User: What is the target, and where does the binder sit?

Expert: It is a tail assembly chaperone from a marine sediment metagenome, possibly just one domain. The site is mostly helical, mixing hydrophobic and charged side chains. Structures and binding changes here are all computed, not measured in a lab.

User: Here is the target: MADKPIVYDLDVLRPVPEYVLLAGKKIDISFIPSGVAIDLMGVRQQMDELVDTPEKLDKIKEGGEEALKSFQLSAEMCAKITECQYKEMDKEWLLKNTNVAQLQRLIKHITDAIFRSIESTEGEPGKN

And the starting 65-residue minibinder: MSKKEEAKELEEEMEEMYEEMYEIIEFMESSGSSSSDKRAEIPSLLFDYLYTREEAKELKKELKS

Predicted starting complex, target first:
Amino acid sequence: MADKPIVYDLDVLRPVPEYVLLAGKKIDISFIPSGVAIDLMGVRQQMDELVDTPEKLDKIKEGGEEALKSFQLSAEMCAKITECQYKEMDKEWLLKNTNVAQLQRLIKHITDAIFRSIESTEGEPGKN
Amino acid sequence: MSKKEEAKELEEEMEEMYEEMYEIIEFMESSGSSSSDKRAEIPSLLFDYLYTREEAKELKKELKS
């Protein structure tokens, strides 16, 4: 009955934990360690570069290879979070054990958490 | 509703997603990448677009068989 207490961490910019249930496992998406965040921004930049100009967007209309690249980037991005918490949940595992809707929802939740973290940590003078 | 009409609806949804991505990209180019909230929507829109395209292709494939 006494559920696990909510631990209030007074460290600045630490949010309340947020979990996603996937394959019976709880994945924390609310706090992204700095090393993982740096990697995720690199993967996110690769995804942004797929369609960052009108010319690239036109290529998506015609290319099946771009569709595959988008799926691979999606799974790679998600694996950066899941593999850190559960070693078996790597990119290939995600592609085999989840569907597109699950990955899309997971990506959205992870992306939202990253942008909340970035906006909170703009570290110019006066933002400490 | 027929499979032909379903495929047409999916293609219309694809056109809307494509136009939305196009508008976001043009906005970022004209404003110098100022809107981080809008940029965050592009991966989801792209994924939805590609998924919807595969569904439409399957429906059209069934119509041709």

What does M21→I/Y22→K/D37→E do to the binder?

Expert: It scores below the start, with no reliable pose. Binder helix 1 originally rests M21 and Y22 on target L57, with Y22 also covering P54. Lysine may suit that nonpolar patch poorly, though the three mutations cannot be separated.

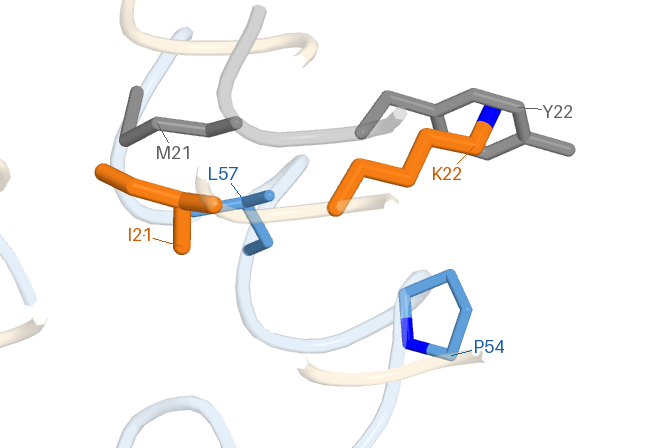
Y22→K and M21→I near target P54 and L57, with old side chains gray, new ones orange and target residues blue. Dashes in these pictures mark polar contacts in a single prediction; the text goes by what most predictions agree on, which may be fewer bonds.

User: And A40→R/I42→R?

Expert: This scores above the start and becomes the best design so far. On helix 2, R40 keeps alanine's contact with target F115 and adds a salt bridge to E119. Where I42 only grazed target V51, R42 lies against V51 and D52 and pairs with D48. Arginine seems suited to hydrophobic spots bordered by acids.

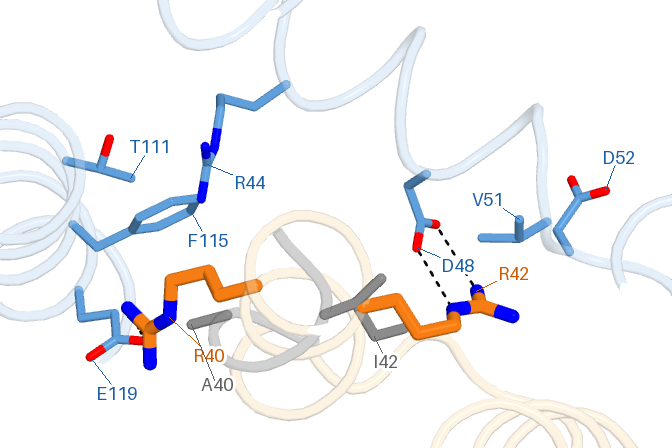
A40→R and I42→R with target D48, V51, F115 and E119.

User: Building on that, Y22→I/I25→N/S36→D/R42→Y?

Expert: It scores far below the best design so far, and its placement is uncertain. Tyrosine cannot keep R42's salt bridge, while binder positions 22 and 25, both previously against target P54 and L57, become smaller or polar. Any of these could matter.

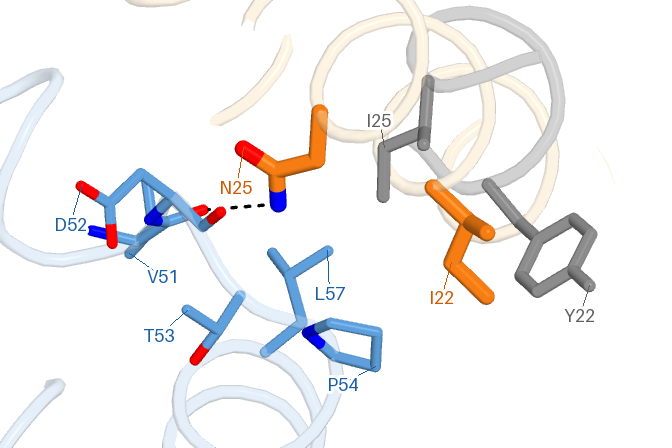
I25→N and Y22→I beside target P54 and L57.

User: What about I25→V/F47→S?

Expert: The design scores far below the best so far, without a dependable pose. Binder I25 covered target residues 52–54 and L57, and F47 touched M47, F71 and Q104. Shrinking both may remove too much packing.

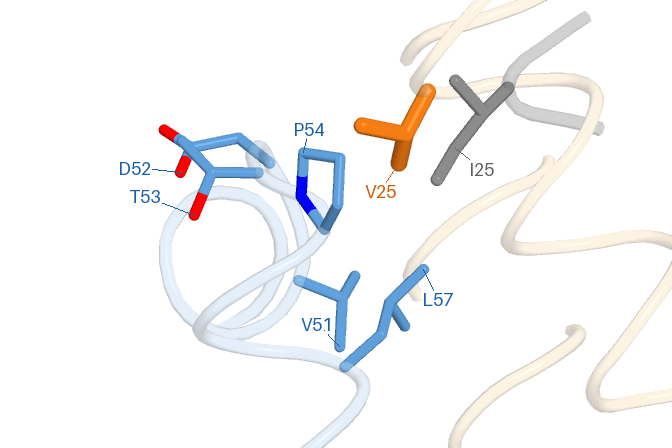
I25→V near target T53, P54 and L57.

User: D37→G/Y51→F?

Expert: That pair scores far below the best design so far, with no trustworthy pose. Binder D37 sat near the like-charged target E119, and Y51 touched V100. Those contacts don't explain the drop, though glycine may loosen helix 2.

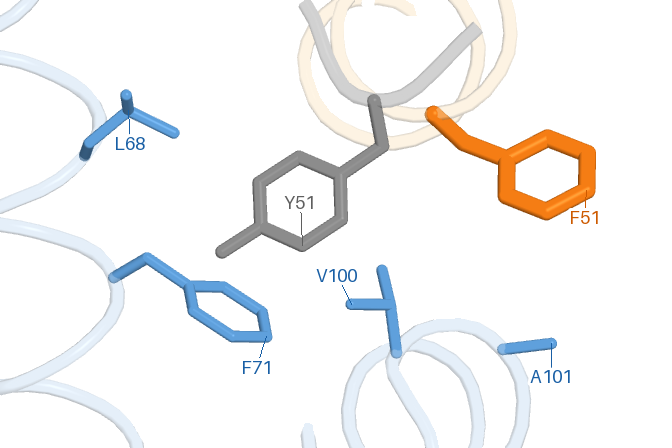
Y51→F overlaid on the earlier pose, near target F71 and V100.

User: How does R53→Q fare alone?

Expert: It scores below the best design so far, and the pose becomes uncertain. Binder R53 hydrogen-bonded to the target backbone at I60, K61 and G63. In this setting, the shorter, neutral glutamine apparently cannot stand in.

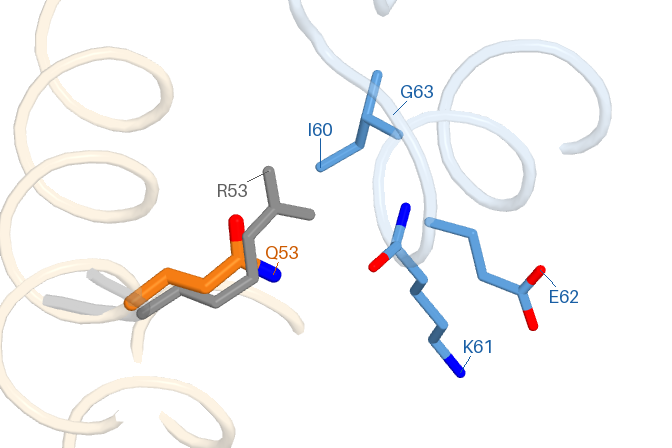
R53→Q overlaid on the earlier pose, beside target I60, K61 and G63.

User: And F47→Q?

Expert: This single mutation scores above the best design so far and is kept. Phenylalanine touched target M47, F71 and Q104; glutamine keeps M47 and reaches I107. Salt bridges also appear from binder E15 to target K61 and binder D48 to target K108. A slimmer, flexible side chain may let the helices settle differently.

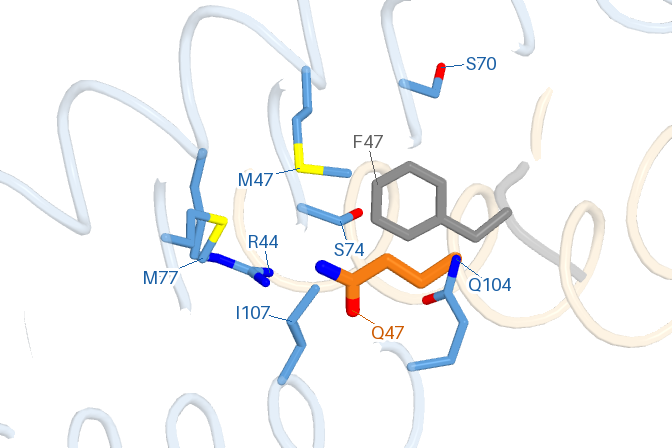
F47→Q among target M47, Q104 and I107.

User: Next, R40→N/L46→M/D48→E?

Expert: It scores below the best design so far. Binder M46 adds contact with target M47, but N40 loses arginine's packing on F115 and its salt bridge, by now to E122. Binder E48 also lets go of target K108. The lost charge pairs plausibly outweigh the added packing.

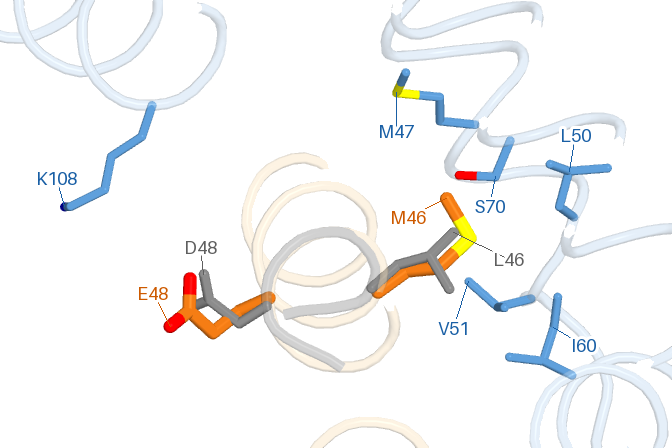
L46→M and D48→E with target M47, V51 and K108.

User: What happens with E20→Q/P43→L/L50→V/Y51→F?

Expert: The result scores above the best design so far, so all four carry forward. Binder Y51 touched target A101 and Q104; without the hydroxyl, F51 nestles among F71, S74, V100, L103, Q104 and I107. Binder L43 trades proline's contacts with target R44 and D48 for hydrophobic M47 and F115. Binder V50 retains target A67 and F71, and Q20 stays out of contact. Better nonpolar burial is a likely reason, although Y51→F also appeared in a losing pair.

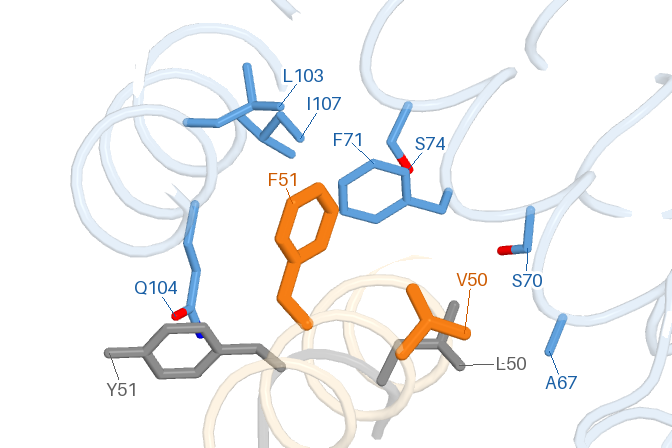
Y51→F and L50→V among target A67, F71, L103 and I107.

User: Y18→W/L46→D/R53→I?

Expert: This scores far below the best design so far, with no settled pose. Binder L46 lay against target V51, I60 and S70, where burying aspartate is probably costly. Binder Y18's hydroxyl, bonded to target D58, also goes, as does the arginine beside G63.

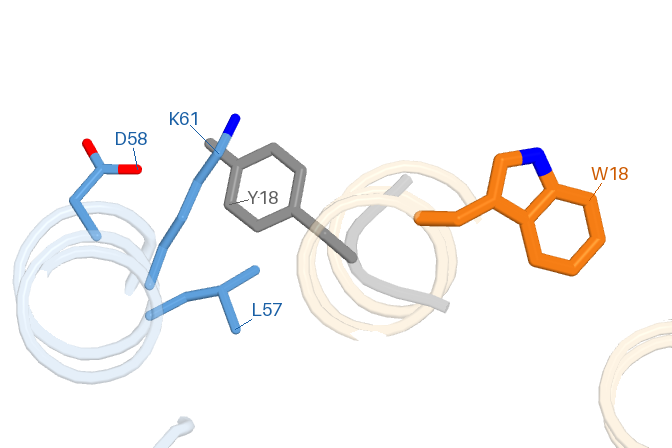
Y18→W overlaid on the earlier pose, near target L57, D58 and K61.

User: E29→I/R53→Q/E54→A?

Expert: Together they score above the best design so far and are adopted. Binder R53 had come to merely rest on target G63, whereas Q53 hydrogen-bonds to the I60 and K61 backbone. Binder A54 withdraws an acid from target F71, and I29 brushes D52 and P54. Since R53→Q lost earlier on its own, its value seems to depend on its surroundings.

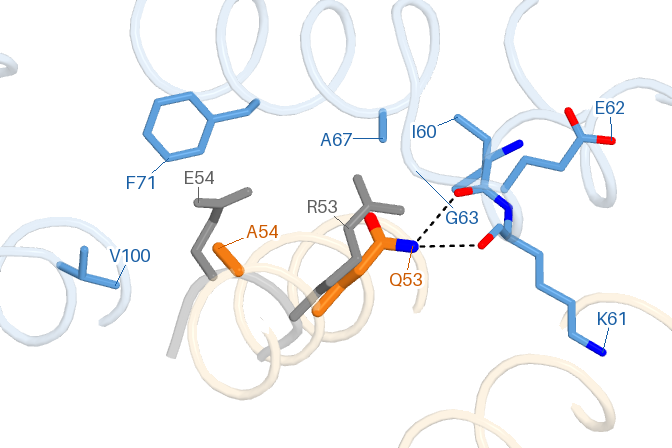
R53→Q and E54→A near target I60, K61 and F71.

User: Y18→M/I25→V/S44→K?

Expert: This design scores above the best so far and replaces it. Binder K44 exchanges serine's hydrogen bond to target K108 for a salt bridge with D112 and packing on F115. Binder M18 keeps target L57 and K61 and adds I60, while Y22 takes over the hydrogen bond to D58. Binder V25 loses target V51 but holds T53, P54 and L57, so valine is tolerated here.

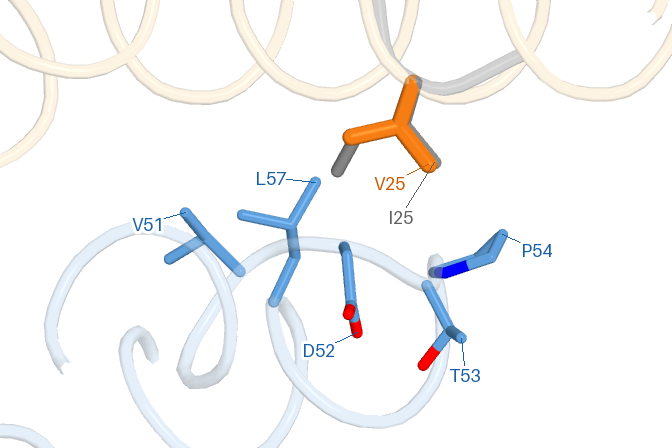
I25→V against target T53, P54 and L57.

User: E16→V/E26→N/D37→K?

Expert: It scores far below the best design so far, and no convincing pose emerges. Binder E16 and E26 had no stable target contacts, and D37 only touched target E124. The contacts leave this unexplained.

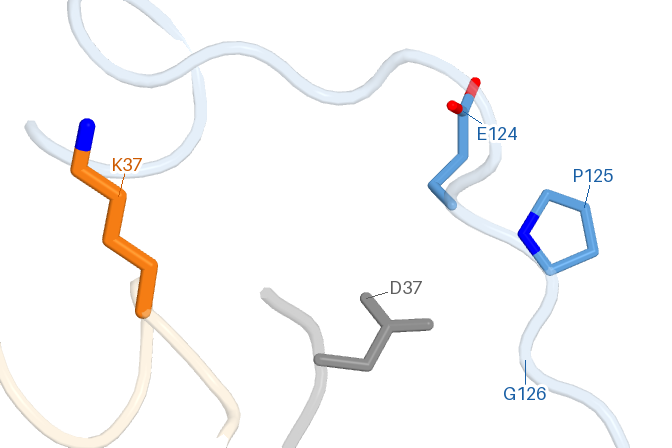
D37→K overlaid on the earlier pose, near target E124.

User: Just E6→Q?

Expert: It scores about level with the best design so far and is not kept. Neither side chain at this helix 1 position engages the target.

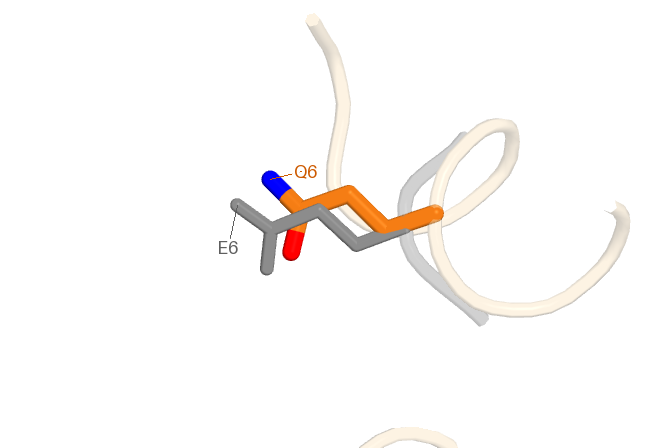
E6→Q, with no target residue close enough to draw.

User: K4→E/D37→K/E41→K?

Expert: The trio scores far below the best design so far, leaving the pose in doubt. Of these binder residues, only D37 touched the target, at E124. Two more lysines might crowd the already basic start of helix 2, but the contacts don't establish that.

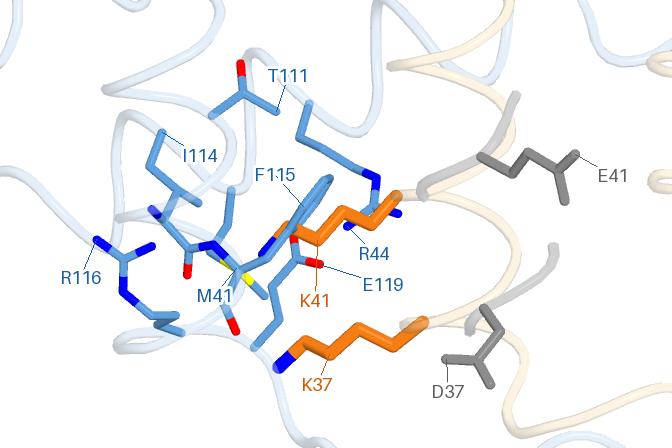
D37→K and E41→K overlaid on the earlier pose, near target R44, R116 and E119.

User: D37→W/L46→H/Q47→W?

Expert: This scores below the best design so far. Binder W47 reaches target M47 and M77 but swaps glutamine's hydrogen bond to T111 for one to S74. Binder H46 bonds to target S70 yet loses I60, and W37 leaves E124. Binder D48's bridge to target K108 also disappears, suggesting that the bulky rings shift the fit.

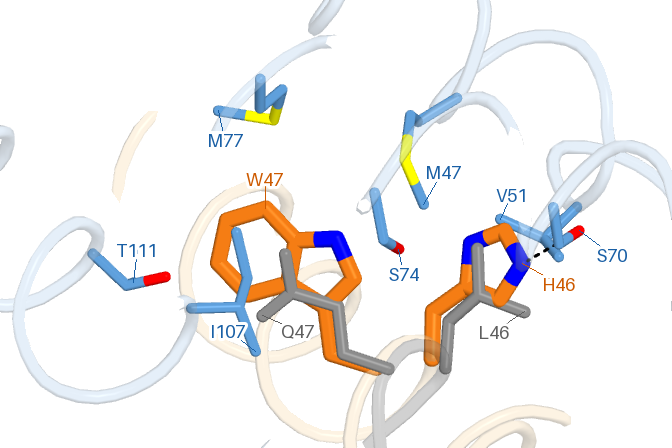
L46→H and Q47→W among target M47, S70, S74 and T111.

User: L46→F/Q47→E/D48→E?

Expert: It scores far below the best design so far. Binder F46 trades target M47 for L50, and E47 scarcely reaches I107 and T111, losing the hydrogen bond. Binder E48 again fails to bridge to target K108. R40 gains bridges to target E119 and E122, which apparently cannot offset the loosened center.

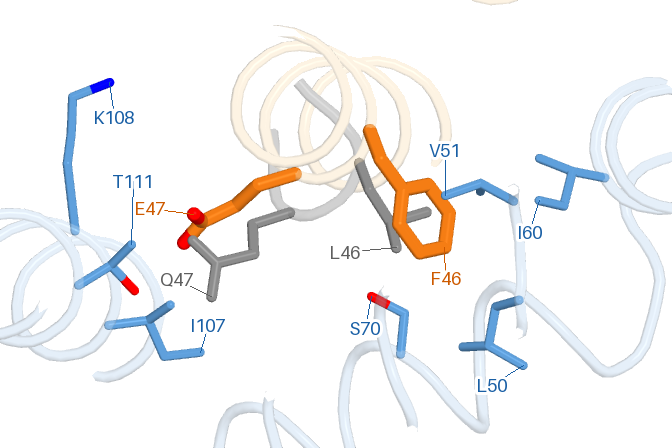
L46→F and Q47→E near target V51, I107 and T111.

User: Which design is best overall?

Expert: The one completed by Y18→M/I25→V/S44→K, which scores far above the start and has a confidently predicted interface: MSKKEEAKELEEEMEEMMEQMYEIVEFMISSGSSSSDKRRERLKLLQDYVFTQAEAKELKKELKS

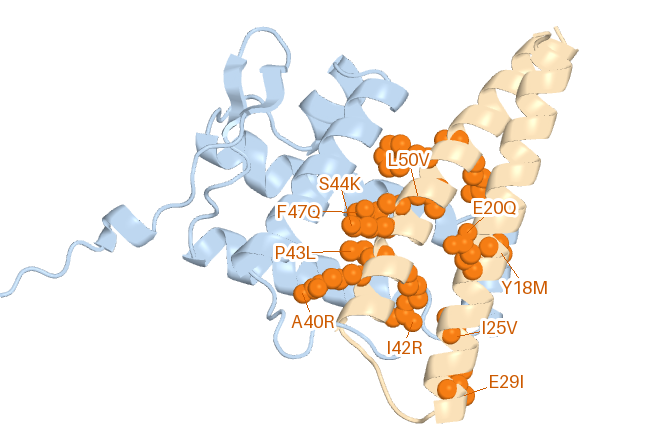
The final complex, target pale blue and binder pale orange, with side chains that differ from the start as orange spheres.

User: What does this target want from a binder?

Expert: The predictions favor a nonpolar core with well-matched charges around it. On binder helix 1, M18, M21, Y22 and V25 cover the target's patch around L57. On helix 2, L43, L46, Y49, V50 and F51 supply hydrophobic packing, with F51 among target F71, V100, L103 and I107. Neutral glutamine suits binder position 47, bonding to target T111, and, in the final setting, position 53.

At the rim, they favor long basic side chains: binder R40 and K44 over target F115, K44 pairing with D112, and R42 pairing with target D48. Binder position 48 appears to need aspartate rather than glutamate to hold target K108.

They disfavor acids or bulky rings at binder 46 and 47, and every design that replaced D37 scored lower. Most of these mutations came in groups, so their individual effects remain inferences.